# Interface edits in a minibinder against SRP19

The target is the signal recognition particle 19 kDa protein (SRP19) of a flowering plant (Mesangiospermae), part of the particle that directs newly made proteins to the endoplasmic reticulum. Its site combines a loop bearing aromatic side chains with several nearby basic residues.

Target sequence: MDGGGGDLRSTIKKWNVIYPVYLNSKKTVAEGRRIAASKACPDPTCIEIADCCSHLKIPYAIELDKAYPRDFFQVGRVRVQLKKDDGSPVNPAIKTKKQLMIQIAELVPKHHGRTKKQESAPSSSASGSSKNTKGGKKKK

Starting binder, 78 residues: SIYDYLLSLLERASDENEVAKLVNMLFKAMERDSLARARRVSRRIRREIRKKPELDEEFVRPAFDGLDVLIRKLRRNQ

Computed backbone of the complex, before any changes:
Amino acid sequence: MDGGGGDLRSTIKKWNVIYPVYLNSKKTVAEGRRIAASKACPDPTCIEIADCCSHLKIPYAIELDKAYPRDFFQVGRVRVQLKKDDGSPVNPAIKTKKQLMIQIAELVPKHHGRTKKQESAPSSSASGSSKNTKGGKKKK
Amino acid sequence: SIYDYLLSLLERASDENEVAKLVNMLFKAMERDSLARARRVSRRIRREIRKKPELDEEFVRPAFDGLDVLIRKLRRNQ
Repeated sequence: MDGGGGDLRSTIKKWNVIYPVYLNSKKTVAEGRRIAASKACPDPTCIEIADCCSHLKIPYAIELDKAYPRDFFQVGRVRVQLKKDDGSPVNPAIKTKKQLMIQIAELVPKHHGRTKKQESAPSSSASGSSKNTKGGKKKK
Repeated sequence: SIYDYLLSLLERASDENEVAKLVNMLFKAMERDSLARARRVSRRIRREIRKKPELDEEFVRPAFDGLDVLIRKLRRNQ
């Protein structure tokens, strides 16, 4: 009831919002895509977007029940923090919302749930953690 | 009219998903209507949404973009 201080919703209201359609290569710009189709990815989900944010060290919050205003049946969005309270970027390599969306769209096809579905042998795609075996021996 | 009914509900709506639902219903009705009527309804939708400071700007902006896209589509189909 109270939206008072300390409320997570109050804190994240200043954050940027990413609706999955913004990155979706199967949607047109008129339908809501906000990056070039060549840089987009097919049918991204909020969970995938959030996982990519975690990889990029971008604070995020998933709002699973929040519908896209142009299509009520597209439910879910991700709030992301691009700037710290002092205005400096949270991730120095990502200064704009568009840069973040492009990086997320690049990572989504490499997301572990998708590489498993791509018929690649799991061991061949054994994510860096497996081959890195925490030695990340590069290597090598 | 269906627009007057839906717009009266929109005027009273404060929950973001309720707004999204009503806007979507209005869009569906408008895309099957004349350009003139759709333009008038579009202006009323914008007016009602602008009265709601509780709505997140990152939600409002795509709603307004959707109105622009819809009107452009109707103009091409005349």

All structures and binding outcomes here are computed predictions, untested by experiment.

In the starting model, binder helix 2 lies along the target loop from D65 to F72, where binder N17 and N24 hydrogen-bond to the backbone. Helix 4 rests F59, P62 and A63 against target P69. Binder E16, D56, E58 and D65 form salt bridges with target R77, R79, K97 and R34, respectively. Each trial edits the current lead, meaning the best design so far, and is compared with it.

## Helices 2 and 4 around target P69

Trial 1 makes A20V in helix 2, and predicted affinity is lower. Binder A20 only grazes target A67, Y68, P69 and F72, and with valine the complex cannot be modelled reliably. A branched side chain may be too bulky so close to the loop.

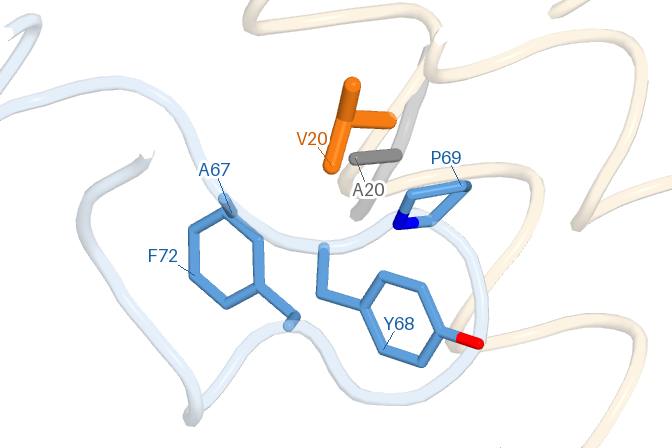
A20V overlaid on the earlier pose near target A67, Y68, P69 and F72, with the old side chain gray, the new one orange and target residues blue. In every panel, a dashed line is a polar contact in that particular model; the description keeps to bonds found in a majority of the models.

Trial 2 combines S8G in helix 1 with A63V in helix 4, giving higher predicted affinity. Position 8 has no stable target contact in either form. Binder V63 lies against target P69, as alanine does, and binder A20 now settles against that proline too. Valine plausibly fits the nonpolar ring more snugly, although neither edit is tested alone. Both are carried forward.

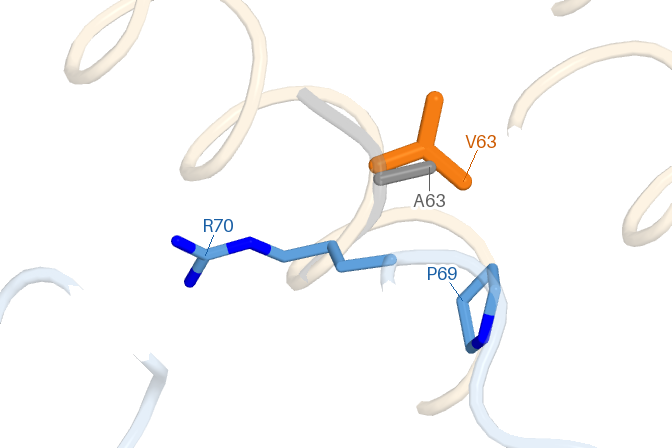
A63V beside target P69 and R70.

Trial 3 pairs E58I with P62Q in helix 4, and predicted affinity is much lower. In the current lead, binder E58 hydrogen-bonds to target N16, touches V17 and forms a salt bridge with K97, while binder P62 meets target Y68, P69 and R70. The variant has no dependable placement. Isoleucine cannot make glutamate's polar bonds, but its effect cannot be separated from that of P62Q.

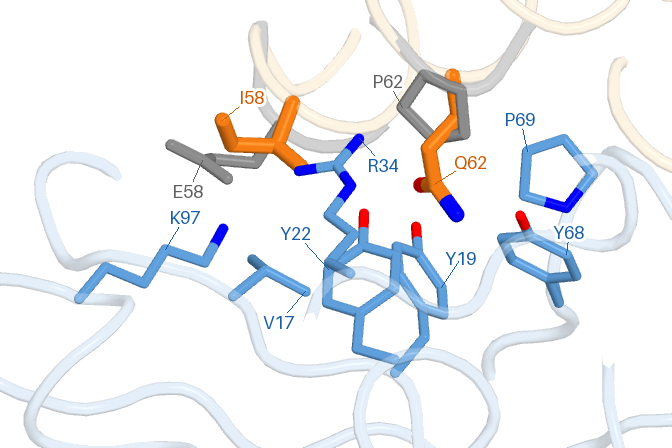
E58I and P62Q overlaid on the earlier pose, with target V17, Y19, Y22, R34, Y68, P69 and K97.

## Along the target loop

With F27D in helix 2 and G66E in helix 4, trial 4 yields much lower predicted affinity. Binder F27 leans on target R70, and binder G66 just reaches it. Acids might seem natural partners for this arginine, yet no convincing complex emerges. Lost aromatic packing or crowding at position 66 could be responsible.

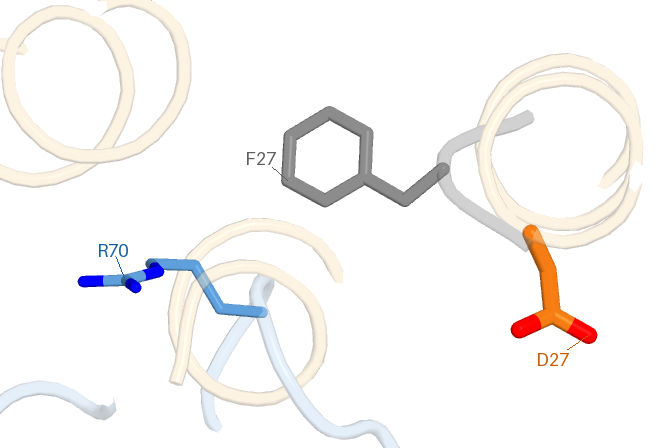
F27D overlaid on the earlier pose beside target R70.

Trial 5 introduces N17D and F27Y in helix 2; predicted affinity is far lower. Binder N17 hydrogen-bonds to the backbone of target D65 and A67, and binder F27 contacts target R70. Aspartate lacks asparagine's hydrogen-bond donor, while tyrosine adds a hydroxyl to the ring. Either could matter, and the new contacts are too uncertain to interpret.

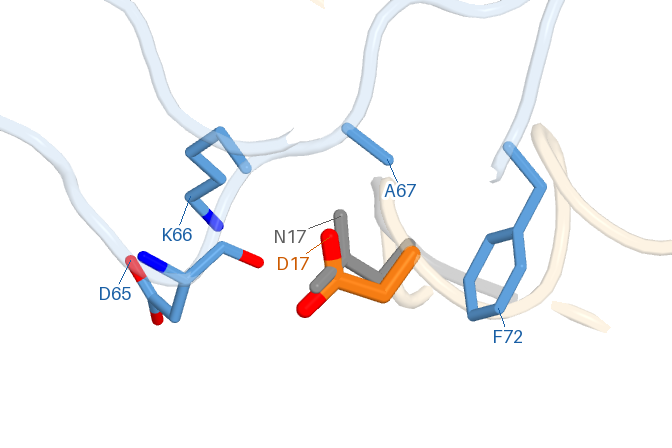
N17D with target D65, K66, A67 and F72.

In trial 6, N17E alone makes predicted affinity much lower. The binder loses its well-defined position on the target. Glutamate is longer than asparagine, cannot donate a hydrogen bond to a backbone carbonyl, and would bring negative charge near target D65. This suggests that the loop prefers a neutral amide here.

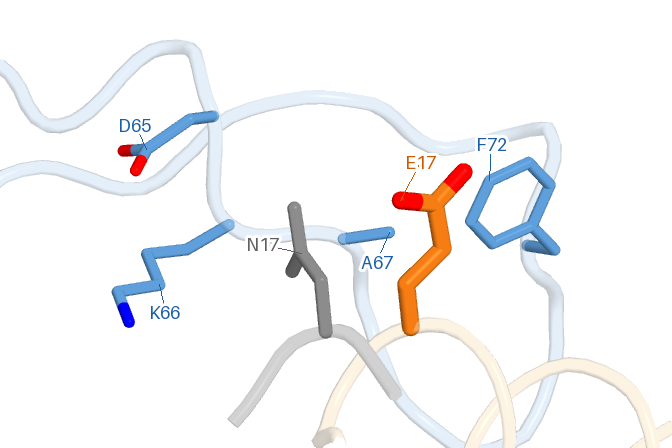
N17E with target D65, K66, A67 and F72.

Trial 7 makes K21N in helix 2 and D65N in helix 4, and predicted affinity falls sharply. In the current lead, binder K21 brushes target F72 and binder D65 pairs with target R34. The variant's binding mode is unresolved. Neutralizing the aspartate removes the charge behind that salt bridge, though shortening the lysine may also contribute.

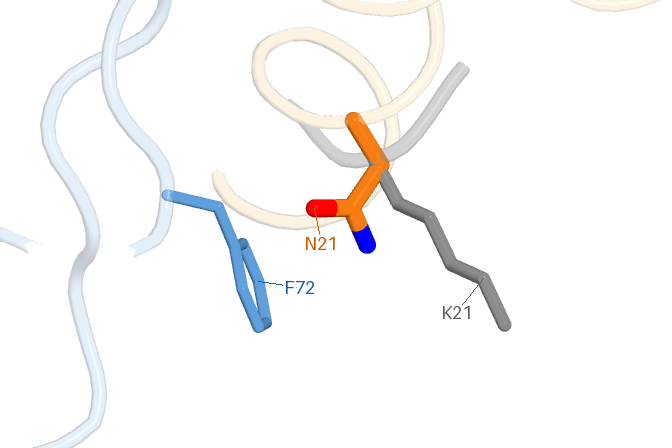
K21N beside target F72.

Trial 8 tests F59N in helix 4, with much lower predicted affinity. Binder F59 sits against target P69, whereas the asparagine variant cannot be placed with confidence. Aromatic rings pack well against proline, and a small polar amide is probably a poor substitute for that surface.

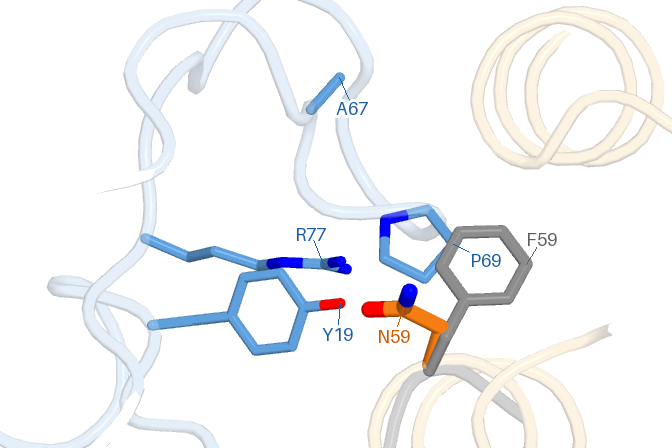
F59N overlaid on the earlier pose, with target Y19, A67, P69 and R77.

## Helix 4 and the target's basic residues

Trial 9 shortens a helix 4 side chain through E58D, and predicted affinity is lower. No reliable model shows whether the glutamate's contacts with target N16, V17 and K97 survive. Because aspartate keeps the charge but is one methylene shorter, reach appears to matter here.

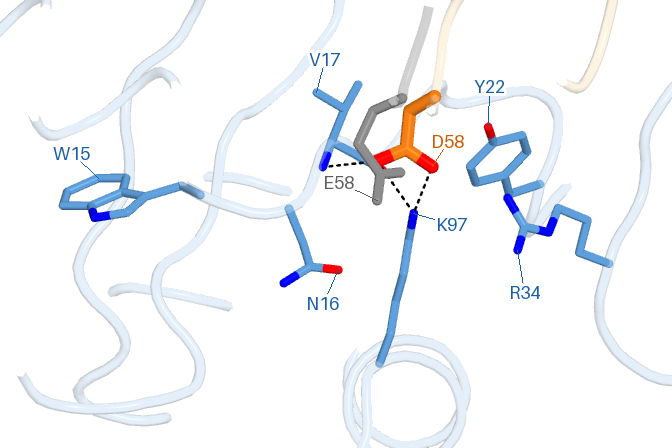
E58D with target W15, N16, V17, Y22, R34 and K97.

For K73H, further along helix 4, trial 10 predicts much lower affinity. Binder K73 has no persistent contact with the target, and the variant lacks a credible bound arrangement. The contacts do not explain this result.

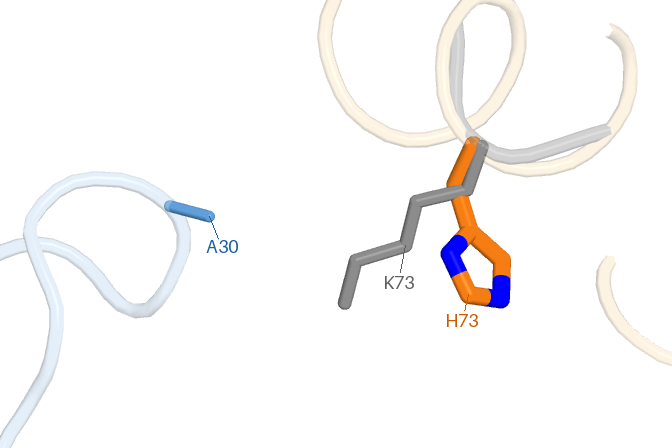
K73H overlaid on the earlier pose near target A30.

Trial 11 makes R61A in helix 4, and predicted affinity is higher. Both arginine and alanine make only marginal contact with target R34; elsewhere, binder N17 gains packing against target F72. Removing a positive charge beside a basic surface may ease repulsion, which would help without any new bond at the edited position. R61A joins the current lead.

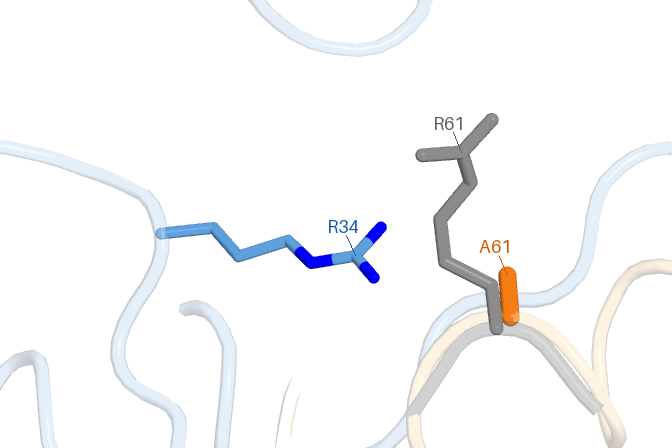
R61A beside target R34.

Trial 12 combines N24E in helix 2 with E58M in helix 4, leaving predicted affinity far lower. Before the edits, binder N24 rests against target D71 and F72, and binder E58 bonds to target N16, the V17 backbone and K97. Afterwards the docking is uncertain. Methionine offers length without a carboxylate, and the new glutamate could repel target D71, so either edit may be costly.

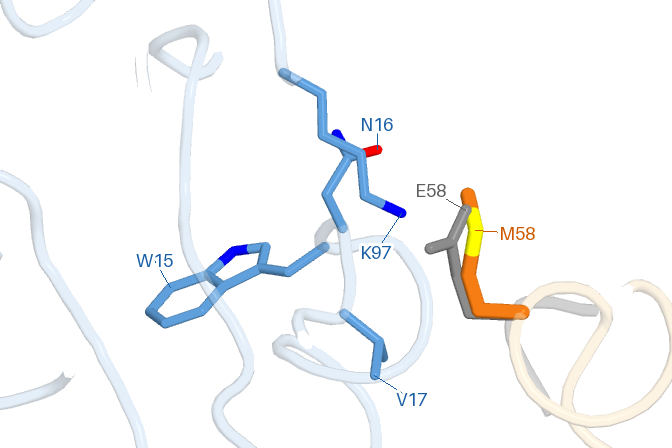
E58M with target W15, N16, V17 and K97.

Trial 13 introduces P62E in helix 4, and predicted affinity is much higher. The proline contacts target Y68, P69 and R70. Glutamate packs against target Y19, Y22, Y68 and P69, hydrogen-bonds to Y22 and Y68, and forms salt bridges with R34 and R70. Binder E58 also changes partners, leaving target N16 and gaining packing with Y19, a hydrogen bond to Y22 and a salt bridge with R34. Binder N17 gives up its packing against target F72.

The likely explanation is that tyrosine hydroxyls and arginines together offer a carboxylate both hydrogen-bond donors and countercharge, which proline's ring cannot use. Replacing a proline may also benefit the helix. P62E is carried forward.

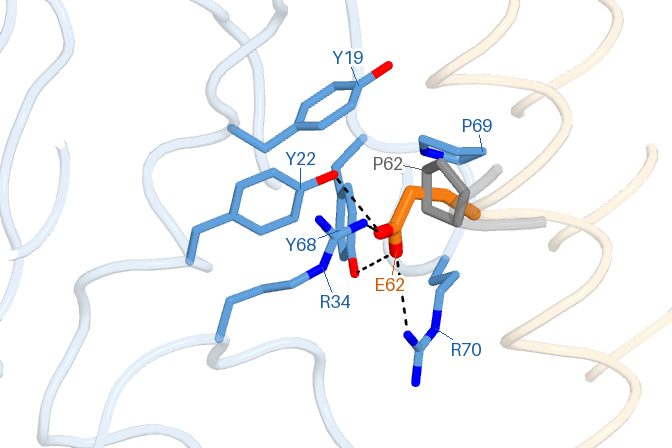
P62E with target Y19, Y22, R34, Y68, P69 and R70.

## The loop-facing sides of helices 2 and 4

Trial 14 makes G66S in helix 4; predicted affinity is much lower. Glycine scarcely meets target R70, whereas serine packs against it and adds a hydrogen bond. Meanwhile, binder E58 loses its packing with target Y19. A side chain here may disturb the arrangement around binder E62, which also engages target R70. That reading fits the earlier variant containing G66E, and it illustrates that an added bond need not improve an interface.

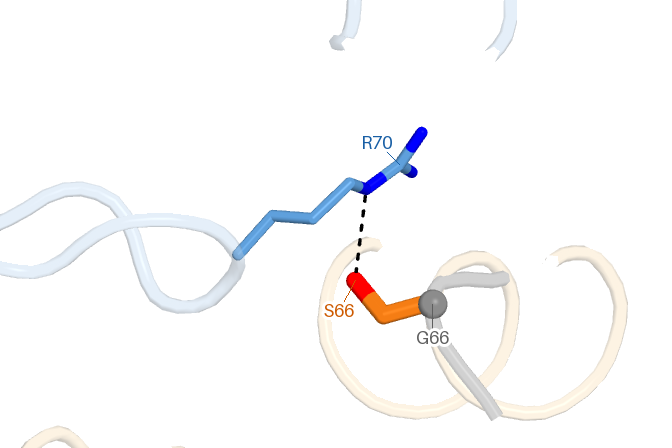
G66S beside target R70.

In trial 15, A20M and N24H in helix 2 give far lower predicted affinity. Methionine turns alanine's light touch into packing against target A67 and F72. Histidine keeps contact with target F72 but loses asparagine's packing with D71 and its hydrogen bonds to the P69 and F72 backbone. The bond from binder N17 to target A67 and the bridge from binder E58 to target R34 also disappear. Extra bulk may shift the binder, though the share of each edit is unknown.

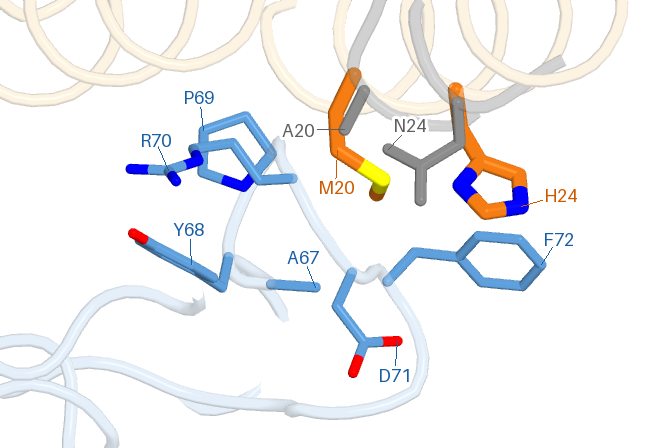
A20M and N24H with the target loop from A67 to F72.

Trial 16 tests N17Q, which lowers predicted affinity. Glutamine retains the hydrogen bonds to the backbone of target D65 and A67, so the contacts do not account for the difference. Its longer, more flexible side chain may cost more to hold in place. The drop is milder than with N17E in an earlier lead, consistent with a preference for an amide.

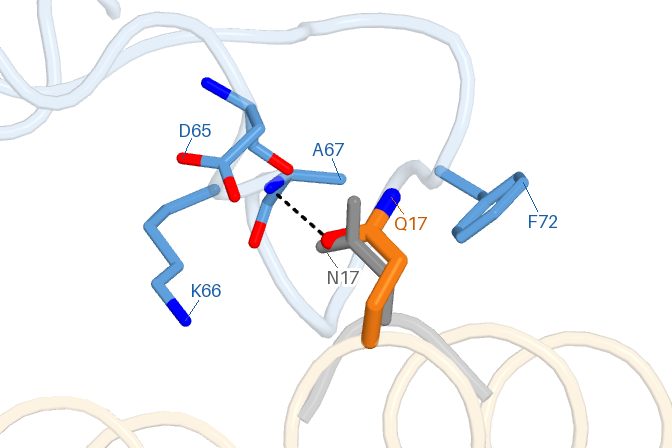
N17Q with target D65, K66, A67 and F72.

Trial 17 pairs N17L with E58R, and predicted affinity is much lower. The variant yields no trustworthy interface. Leucine's side chain cannot reproduce asparagine's bonds to the loop backbone. Arginine reverses the charge where binder E58 bridges target R34 and K97 and hydrogen-bonds to Y22. Both edits look chemically unfavorable, but neither is isolated.

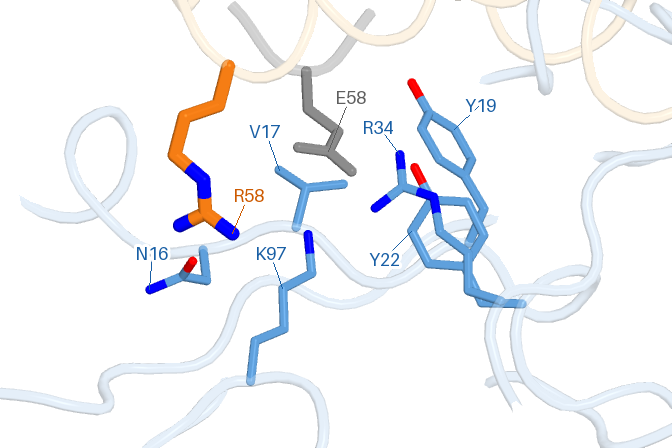
E58R overlaid on the earlier pose, with target N16, V17, Y19, Y22, R34 and K97.

Trial 18 makes F59Y in helix 4, giving much lower predicted affinity. Tyrosine preserves the contact with target P69, but binder E58 no longer packs against target Y19. Taken with F59N, this suggests that the position tolerates polar groups poorly, although the small change in contacts does not fully explain so large a drop.

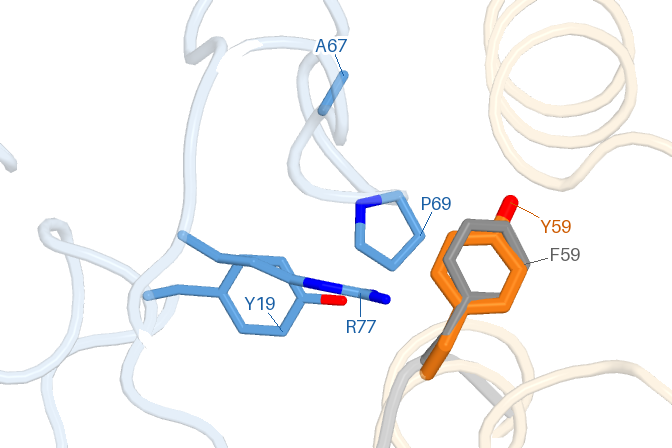
F59Y with target Y19, A67, P69 and R77.

## The interface as a whole

The best design is that of trial 13, which carries S8G, R61A, P62E and A63V. Its predicted affinity is much higher than that of the starting binder, and its interface is modelled with confidence.

Final binder sequence: SIYDYLLGLLERASDENEVAKLVNMLFKAMERDSLARARRVSRRIRREIRKKPELDEEFVAEVFDGLDVLIRKLRRNQ

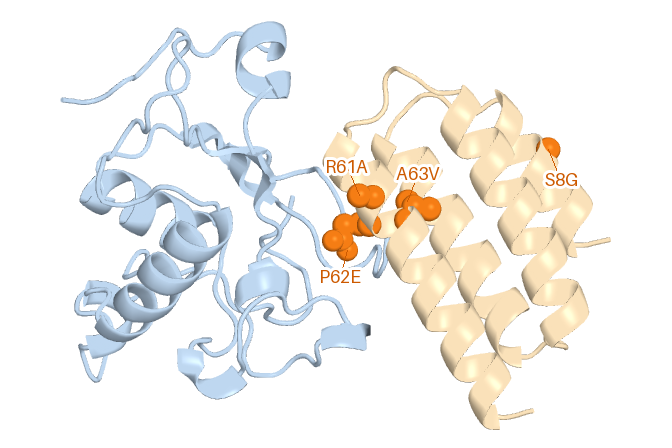
The final complex, with the target pale blue, the binder pale orange and side chains that differ from the start as orange spheres.

The predictions favor glutamates at binder positions 58 and 62, which between them reach target Y19, Y22 and Y68 and the basic R34, R70 and K97. Against target P69, they favor nonpolar side chains: phenylalanine at 59 and probably valine at 63, whose gain is shared with S8G. Along the loop backbone, they favor short neutral amides, clearly at binder N17 and more tentatively at N24. Binder E16 and D56 keep their salt bridges and V69 its contact with target A30, but no trial tests them.

Small residues are preferred at binder positions 20, 61 and 66. The predictions argue against adding bulk at 20 or 66, placing a positive charge at 61 or an acid at 17, shortening E58, and putting a polar group at 59. They also favor leaving binder K73 in place, although it makes no lasting contact with the target.